The target was a bAvd-like domain-containing protein from the Parcubacteria group.

Target sequence: MDNNHNFEKLDIPLLTILFVIYESAHKMIFSLPKFERYTLGEKMENAVLSAMEFTIMANSASKLEKERILSQINAKIELLKILYRLALNCQMIDSWEYLEIEKNLQEAGRQAMGWLKYERNSK

Starting minibinder sequence: NRRAREIDSRFESDARRAAASAMAAGGNLSFFVFLLVAAGEDAYDAINDANNNGELDDDETSDLFSAVMDAVIDTTAKFLKEKKELAENS

Predicted structure:
Amino acid sequence: MDNNHNFEKLDIPLLTILFVIYESAHKMIFSLPKFERYTLGEKMENAVLSAMEFTIMANSASKLEKERILSQINAKIELLKILYRLALNCQMIDSWEYLEIEKNLQEAGRQAMGWLKYERNSK
Amino acid sequence: NRRAREIDSRFESDARRAAASAMAAGGNLSFFVFLLVAAGEDAYDAINDANNNGELDDDETSDLFSAVMDAVIDTTAKFLKEKKELAENS
Repeated sequence: MDNNHNFEKLDIPLLTILFVIYESAHKMIFSLPKFERYTLGEKMENAVLSAMEFTIMANSASKLEKERILSQINAKIELLKILYRLALNCQMIDSWEYLEIEKNLQEAGRQAMGWLKYERNSK
Repeated sequence: NRRAREIDSRFESDARRAAASAMAAGGNLSFFVFLLVAAGEDAYDAINDANNNGELDDDETSDLFSAVMDAVIDTTAKFLKEKKELAENS
């Protein structure tokens, strides 16, 4: 069961964290004013869905493609960080909601960057 | 790094224009958010493209993401302050 599955374990935890973030983004729609659902909310959901799709693709990609995909995942996670910070600053979510999501976004970022560094250093 | 300065300068310009445009529209928060999100997406796409094509290393990429975040925070705070002042004076 634990025979050299380092990549698969990283894939699973990253995808699990992204599902939690997706659930938060989906619930955010109920908290957002009508116009922000179609700008901020839609962008949040699309960024998470893209990161999840890329995570699945990275699992089976060639090494070179894997590096490009992981960079894209990292960029989507960074974009999510500013979208949630904007929601906080505009008082669309409270500090408690933001801190919960920020924790998950930071963890997702650590896992994506750790995986990218692994791929770049193991050549 | 010239590419990093170009991206940073472009985002800062776009963010200032977003705030100015939304203030001209009566301090319209929804318009500010729309414009700032669009600018942010453009900046993050440019950063990722530059990293993938070798114009930015990973440290420069991380620094640039942080700079864009700082600009978002600063621009939003200034916009909300000006919006509040507009409401108090009207």

All structures and effects on binding described here were computed predictions, not measurements.

The first step combined D58Q, F65K, V72F and T76M. In the starting binder, which served as the template, D58 formed a salt bridge with target R120, F65 lay against A75 and E78, V72 against I82, and T76 against L86. Following these substitutions, the complex showed greatly impaired predicted binding, and the template was kept. The variant could not be placed reliably on the target, so its contacts offered no explanation.

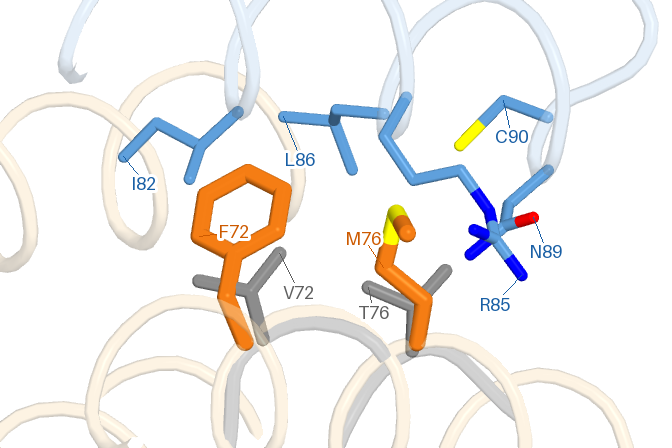
T76M and V72F, overlaid on the template's pose near target I82, R85 and L86, with old side chains in gray, new ones in orange and target residues in blue. These views use one predicted model apiece and draw its polar contacts as dashes; the text follows the consensus of the predictions, so the two can differ.

N51Y replaced a helix 2 asparagine that hydrogen-bonded to target S71 and R120. The variant's computed affinity sank far below that of the template. The tyrosine lay against target S71, L116 and R120 and still hydrogen-bonded to R120. Its ring may have been too bulky for this site, whatever contacts it added.

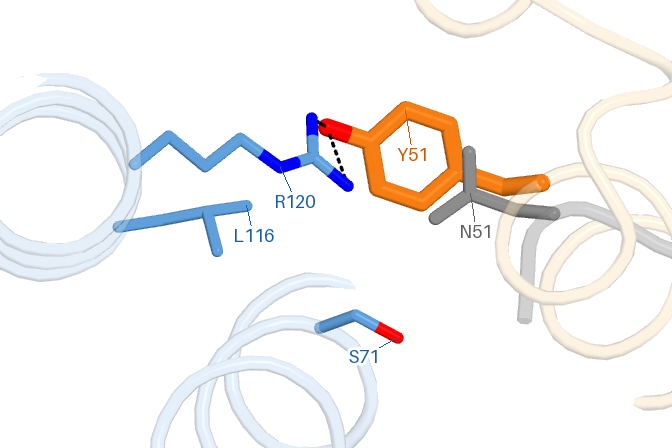
N51Y beside target S71, L116 and R120.

Y44N changed a helix 2 tyrosine that rested on target E78, L79 and I82. In the prediction, this variant looked like a better binder, and it became the template. N44 sat against target A75 and hydrogen-bonded to its backbone, while binder D58 gained packing against target R120. A smaller side chain probably let the helices fit together more comfortably.

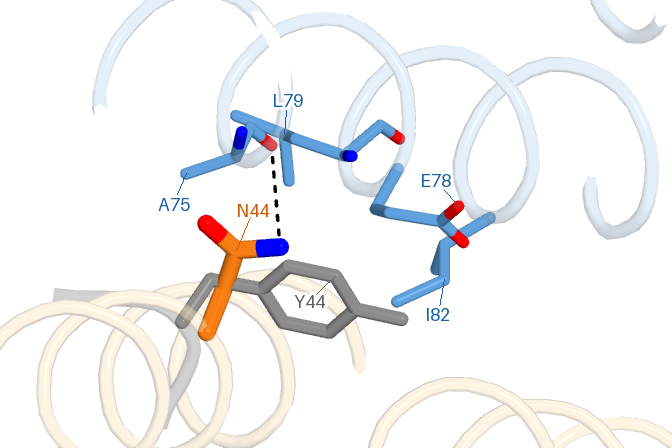
Y44N with target A75, E78, L79 and I82.

L29W altered a helix 2 leucine in contact with target C90 and M92. Relative to the template, modelled binding deteriorated sharply. The tryptophan touched target L86 and C90. Binder N48 and N52 gained hydrogen bonds, but those from binder S30 to target E36 and from binder N44 to target A75 disappeared, suggesting that the large ring shifted the whole helix.

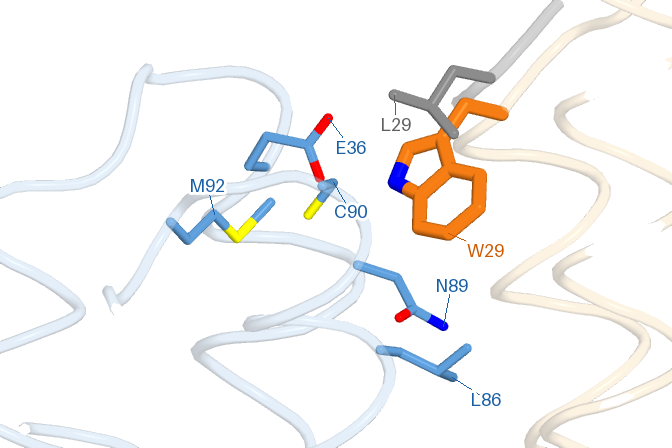
L29W near target L86, C90 and M92.

The next step paired N44V with I73D. Binder N44 had hydrogen-bonded to the backbone of target A75, and I73, in helix 3, had leaned on target R85. Predicted binding moved upward, and both substitutions entered the template. V44 packed against target A75 and L79, while D73 formed a salt bridge with R85 and a hydrogen bond with N89. A compact nonpolar residue plausibly suited the first site and a carboxylate the second, although their contributions were not separated.

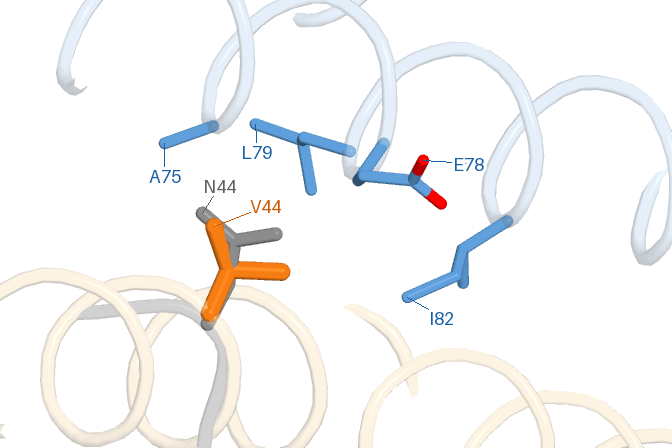
N44V with target A75, E78, L79 and I82.

L29R, V33F, N51T and V68A were tried together. Binder L29 had contacted target C90 and M92, and N51 had hydrogen-bonded to R120; V33 had only grazed the target around L40 and L86, as V68 had at I82. Following these substitutions, the complex showed impaired binding in the prediction. F33 settled against target E36, L86, C90 and M92, but R29, T51 and A68 made only marginal contact. Placing a charge at the nonpolar site of binder L29 was one possible cause.

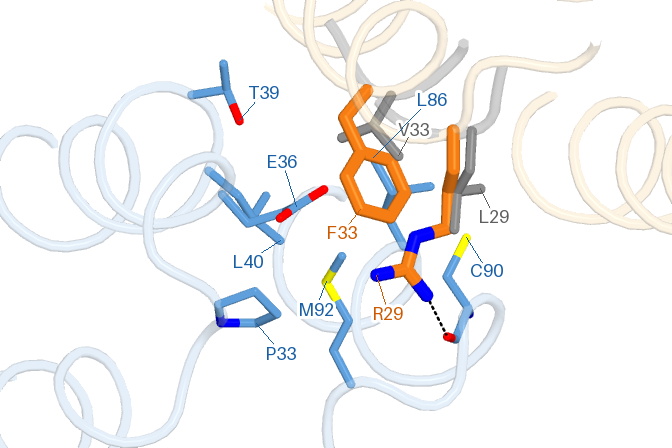
V33F and L29R near target E36, L40, L86, C90 and M92.

S30H, N51Y, F65K and D73Y came next. Binder S30 had engaged target F35 and E36, N51 had reached R120, F65 had rested on E78, and D73 had bonded to R85 and N89. The variant's expected affinity fell far below the template's. H30 kept the serine's partners and K65 formed a salt bridge with target E78, but Y51 moved to target M113, Y73 scarcely reached N89, and the salt bridges to target R85 and R120 were lost. N51Y, damaging on its own, probably contributed.

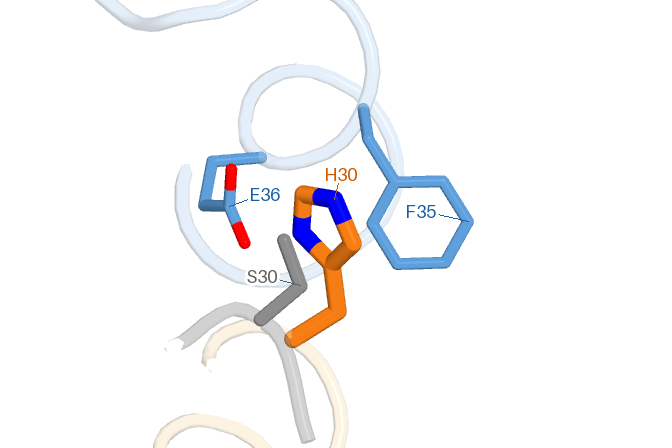
S30H beside target F35 and E36.

D8L changed a helix 1 residue with no persistent target contact. The modelled variant looked like neither a better nor a worse binder than the template, which was retained. Binder N52 gained a hydrogen bond to target R120, but the leucine stayed clear of the interface, which probably explained the lack of effect.

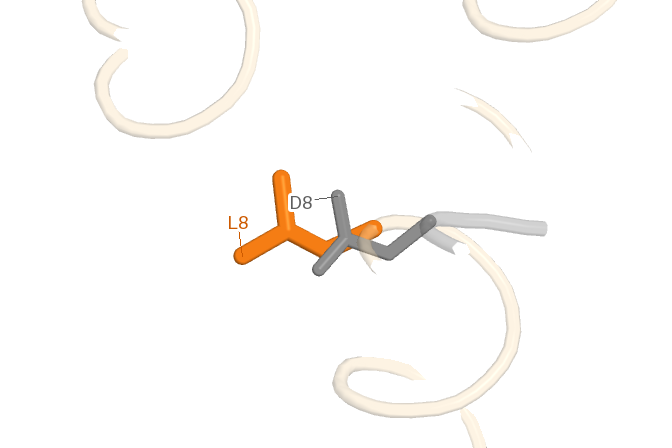
D8L, with no target residue near enough to be drawn.

N52I replaced a helix 2 asparagine that hydrogen-bonded to target S71. Predicted binding persisted essentially unchanged, and the template stood. The isoleucine packed against the same serine, so one modest contact may simply have replaced another.

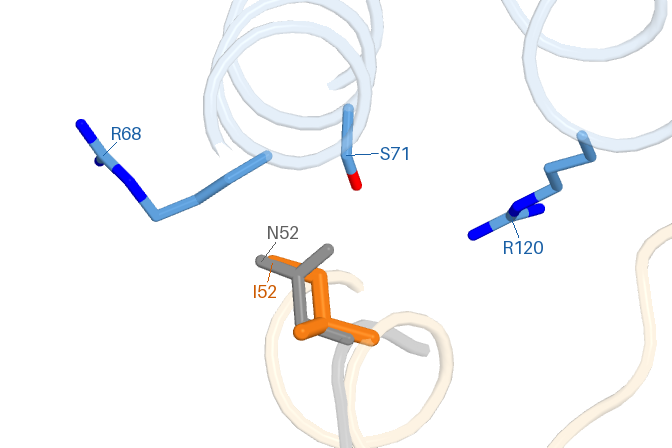
N52I with target R68, S71 and R120.

Another step combined L36R, N52L, M69F and D73S. Binder L36 had touched target L86, N52 had bonded to S71, M69 had lain across K81, I82 and R85, and D73 had paired with R85 and N89. The direction of computed binding was steeply downward, and no dependable bound arrangement emerged. Since M69F and D73S were each tolerated in other combinations, the charge that L36R brought to a hydrophobic contact was a plausible, though unisolated, cause.

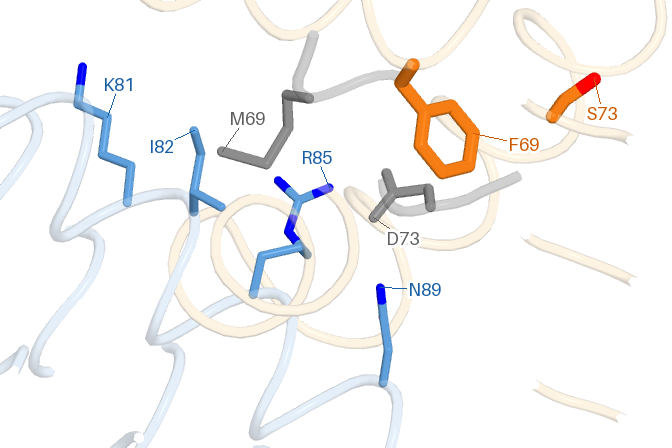
M69F and D73S, overlaid on the template's pose near target K81, I82, R85 and N89.

D8L and N52I were then combined with G40I and N51S. Binder D8 and G40 had lacked stable target contacts, whereas N51 and N52 had hydrogen-bonded to target R120 and S71, respectively. Following these substitutions, the complex showed improved predicted binding, and all four were carried forward. I40, in helix 2, packed against target I82 and L83, and binder V72 gained contact with target I82 and L86. I52 rested on target S71, S51 only brushed it, and L8 remained outside the interface. Because D8L and N52I had each been neutral, filling the hydrophobic space beside the former glycine was the likeliest explanation, though N51S may also have helped.

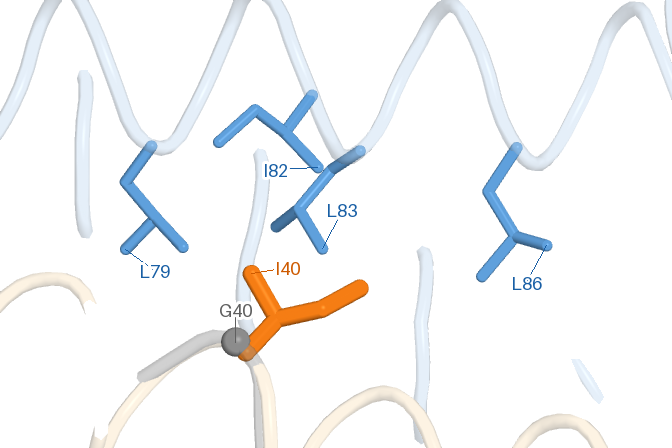
G40I among target L79, I82, L83 and L86.

F34A, E41I, A67S and M69A followed. Binder F34 had touched target T39, E41 had formed a salt bridge with K43, and M69 had covered K81, I82 and R85, while A67 had no regular partner. The variant's predicted affinity stayed about level with the template's, and it was not adopted. I41 lay against target K43 and L79, A69 kept only I82, A34 hardly reached T39, and S67 remained unengaged. The packing of I41 and a new salt bridge from binder D70 to target R85 may have offset the losses.

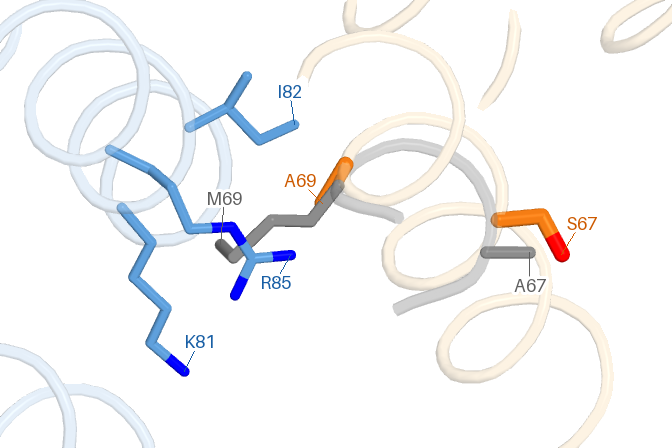
M69A and A67S near target K81, I82 and R85.

F34K and K83R changed the binder phenylalanine that rested on target T39 and a helix 3 lysine outside the interface. Relative to the template, modelled binding remained much the same, and neither was kept. K34 still lay against target T39 and R83 found no partner, suggesting that position 34 did not need an aromatic ring.

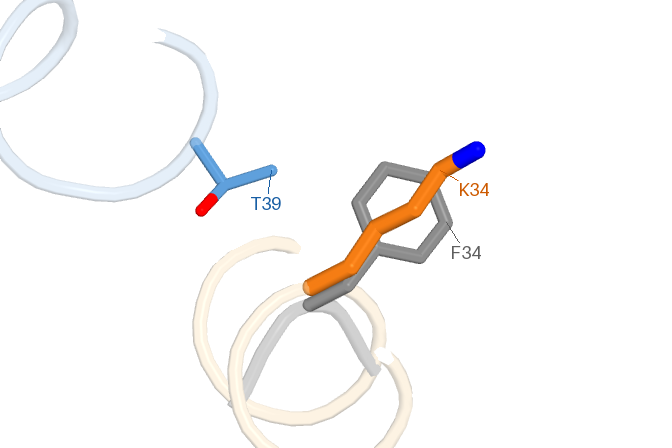
F34K beside target T39.

A24G removed a methyl group from a helix 1 position with no lasting target contact. The variant was predicted to be neither a better nor a worse binder, and the template was unchanged. The glycine likewise stayed away from the target, consistent with helix 1 playing little direct part.

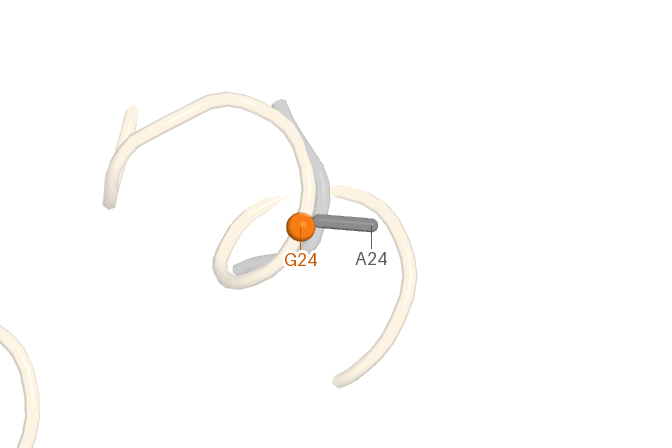
A24G, with no target residue close enough to be shown.

D73S was paired with L80F, both in helix 3. Binder D73 had bonded to target R85 and N89, and L80 had just reached N89. Computed binding moved in neither direction, so the template was retained. S73 hydrogen-bonded to both of the aspartate's partners, and F80 met target C90. Either hydrogen bonds sufficed at position 73, or the new contacts made up for the missing salt bridge.

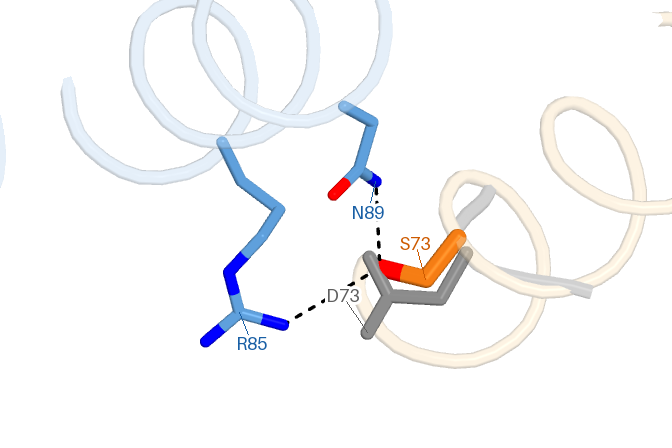
D73S with target R85 and N89.

S30H, F34K, M69F and K83R formed the next variant. Binder S30 had engaged target F35 and E36, F34 had touched T39, and M69 had spanned K81, I82 and R85; binder K83 had been free. Following these substitutions, the complex showed essentially unchanged predicted binding, and none was carried forward. K34 no longer held target T39, and binder V72 lost target L86. H30 and F69 preserved their predecessors' contacts, which probably explained why the rings were tolerated.

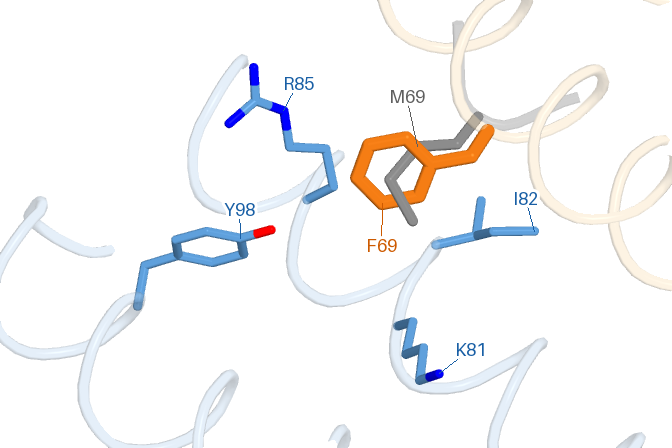
M69F with target K81, I82, R85 and Y98.

V33M lengthened a helix 2 side chain that now rested on target L40. The variant's expected affinity stayed roughly level with that of the template, which was kept. The methionine reached target E36, L86, C90 and M92, while binder L29 shifted from target M92 to C90. Packing appeared to have been redistributed with no net benefit.

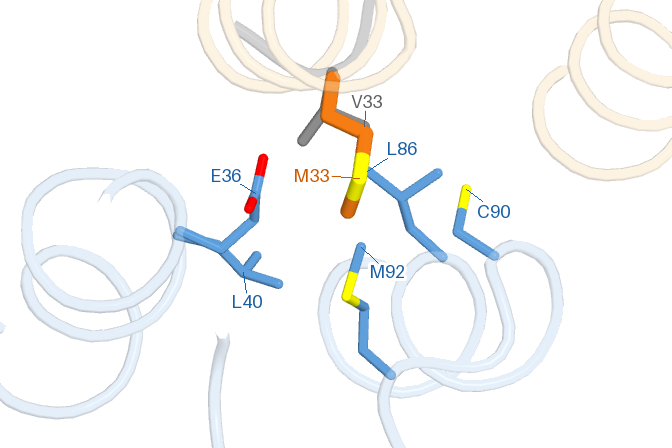
V33M among target E36, L40, L86, C90 and M92.

L36I, V44S, D58G and F65M were applied together. Binder L36 had contacted target L86, V44 had touched A75 and L79, D58 had formed a salt bridge with R120, and F65 had covered A75 and E78. Relative to the template, predicted binding deteriorated. I36 retained target L86, but S44 kept only L79, M65 kept only E78, G58 lost touch with the target, and binder I52 left target S71. Thinner packing around target A75 and the missing salt bridge could both have contributed.

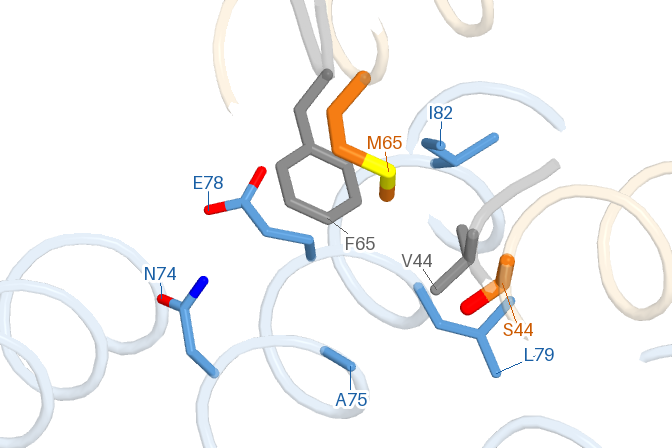
F65M and V44S near target A75, E78, L79 and I82.

The best design in the series was the template formed when G40I and its accompanying substitutions were adopted. It differed from the start by D8L, G40I, Y44V, N51S, N52I and I73D, and was predicted to bind far better, with a confidently modelled interface.

Final sequence: NRRAREILSRFESDARRAAASAMAAGGNLSFFVFLLVAAIEDAVDAINDASINGELDDDETSDLFSAVMDAVDDTTAKFLKEKKELAENS

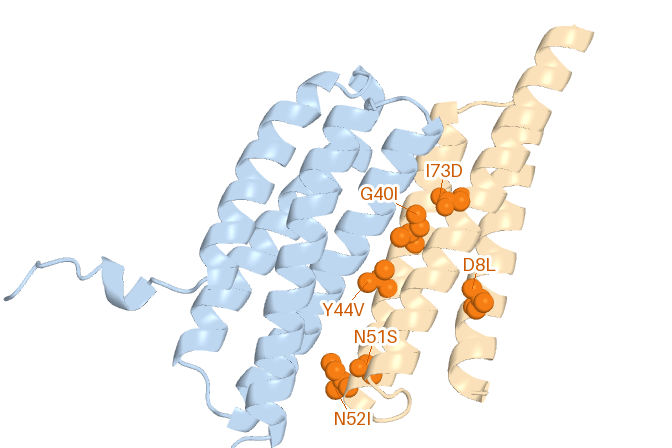
The whole final complex, with the target in pale blue, the binder in pale orange and side chains that differ from the start as orange spheres.

Overall, the predictions favored a binder whose helices 2 and 3 presented a continuous nonpolar face to target A75, L79, I82, L83 and L86. Binder L36, V37, I40, V44, F65, M69, V72 and T76 supplied that face. The best variants had a branched hydrophobic residue in place of glycine at position 40 and a compact one in place of tyrosine at 44. Around this core, acidic binder residues E41, D58 and D73 met target K43, R120 and R85, respectively, and binder S30 and N48 hydrogen-bonded to target E36 and S71. The salt bridges from positions 41 and 73 were replaceable in variants that gained other contacts, and binder positions 30, 33, 34, 52 and 69 also tolerated some variation.

The predictions favored leucine at binder position 29 and a small polar residue at 51, and most clearly disfavored large aromatic rings at these two sites. With less certainty, because the substitutions came in groups, they also argued against positive charge at 29, 36 or 65 and against removing the aspartate at 58.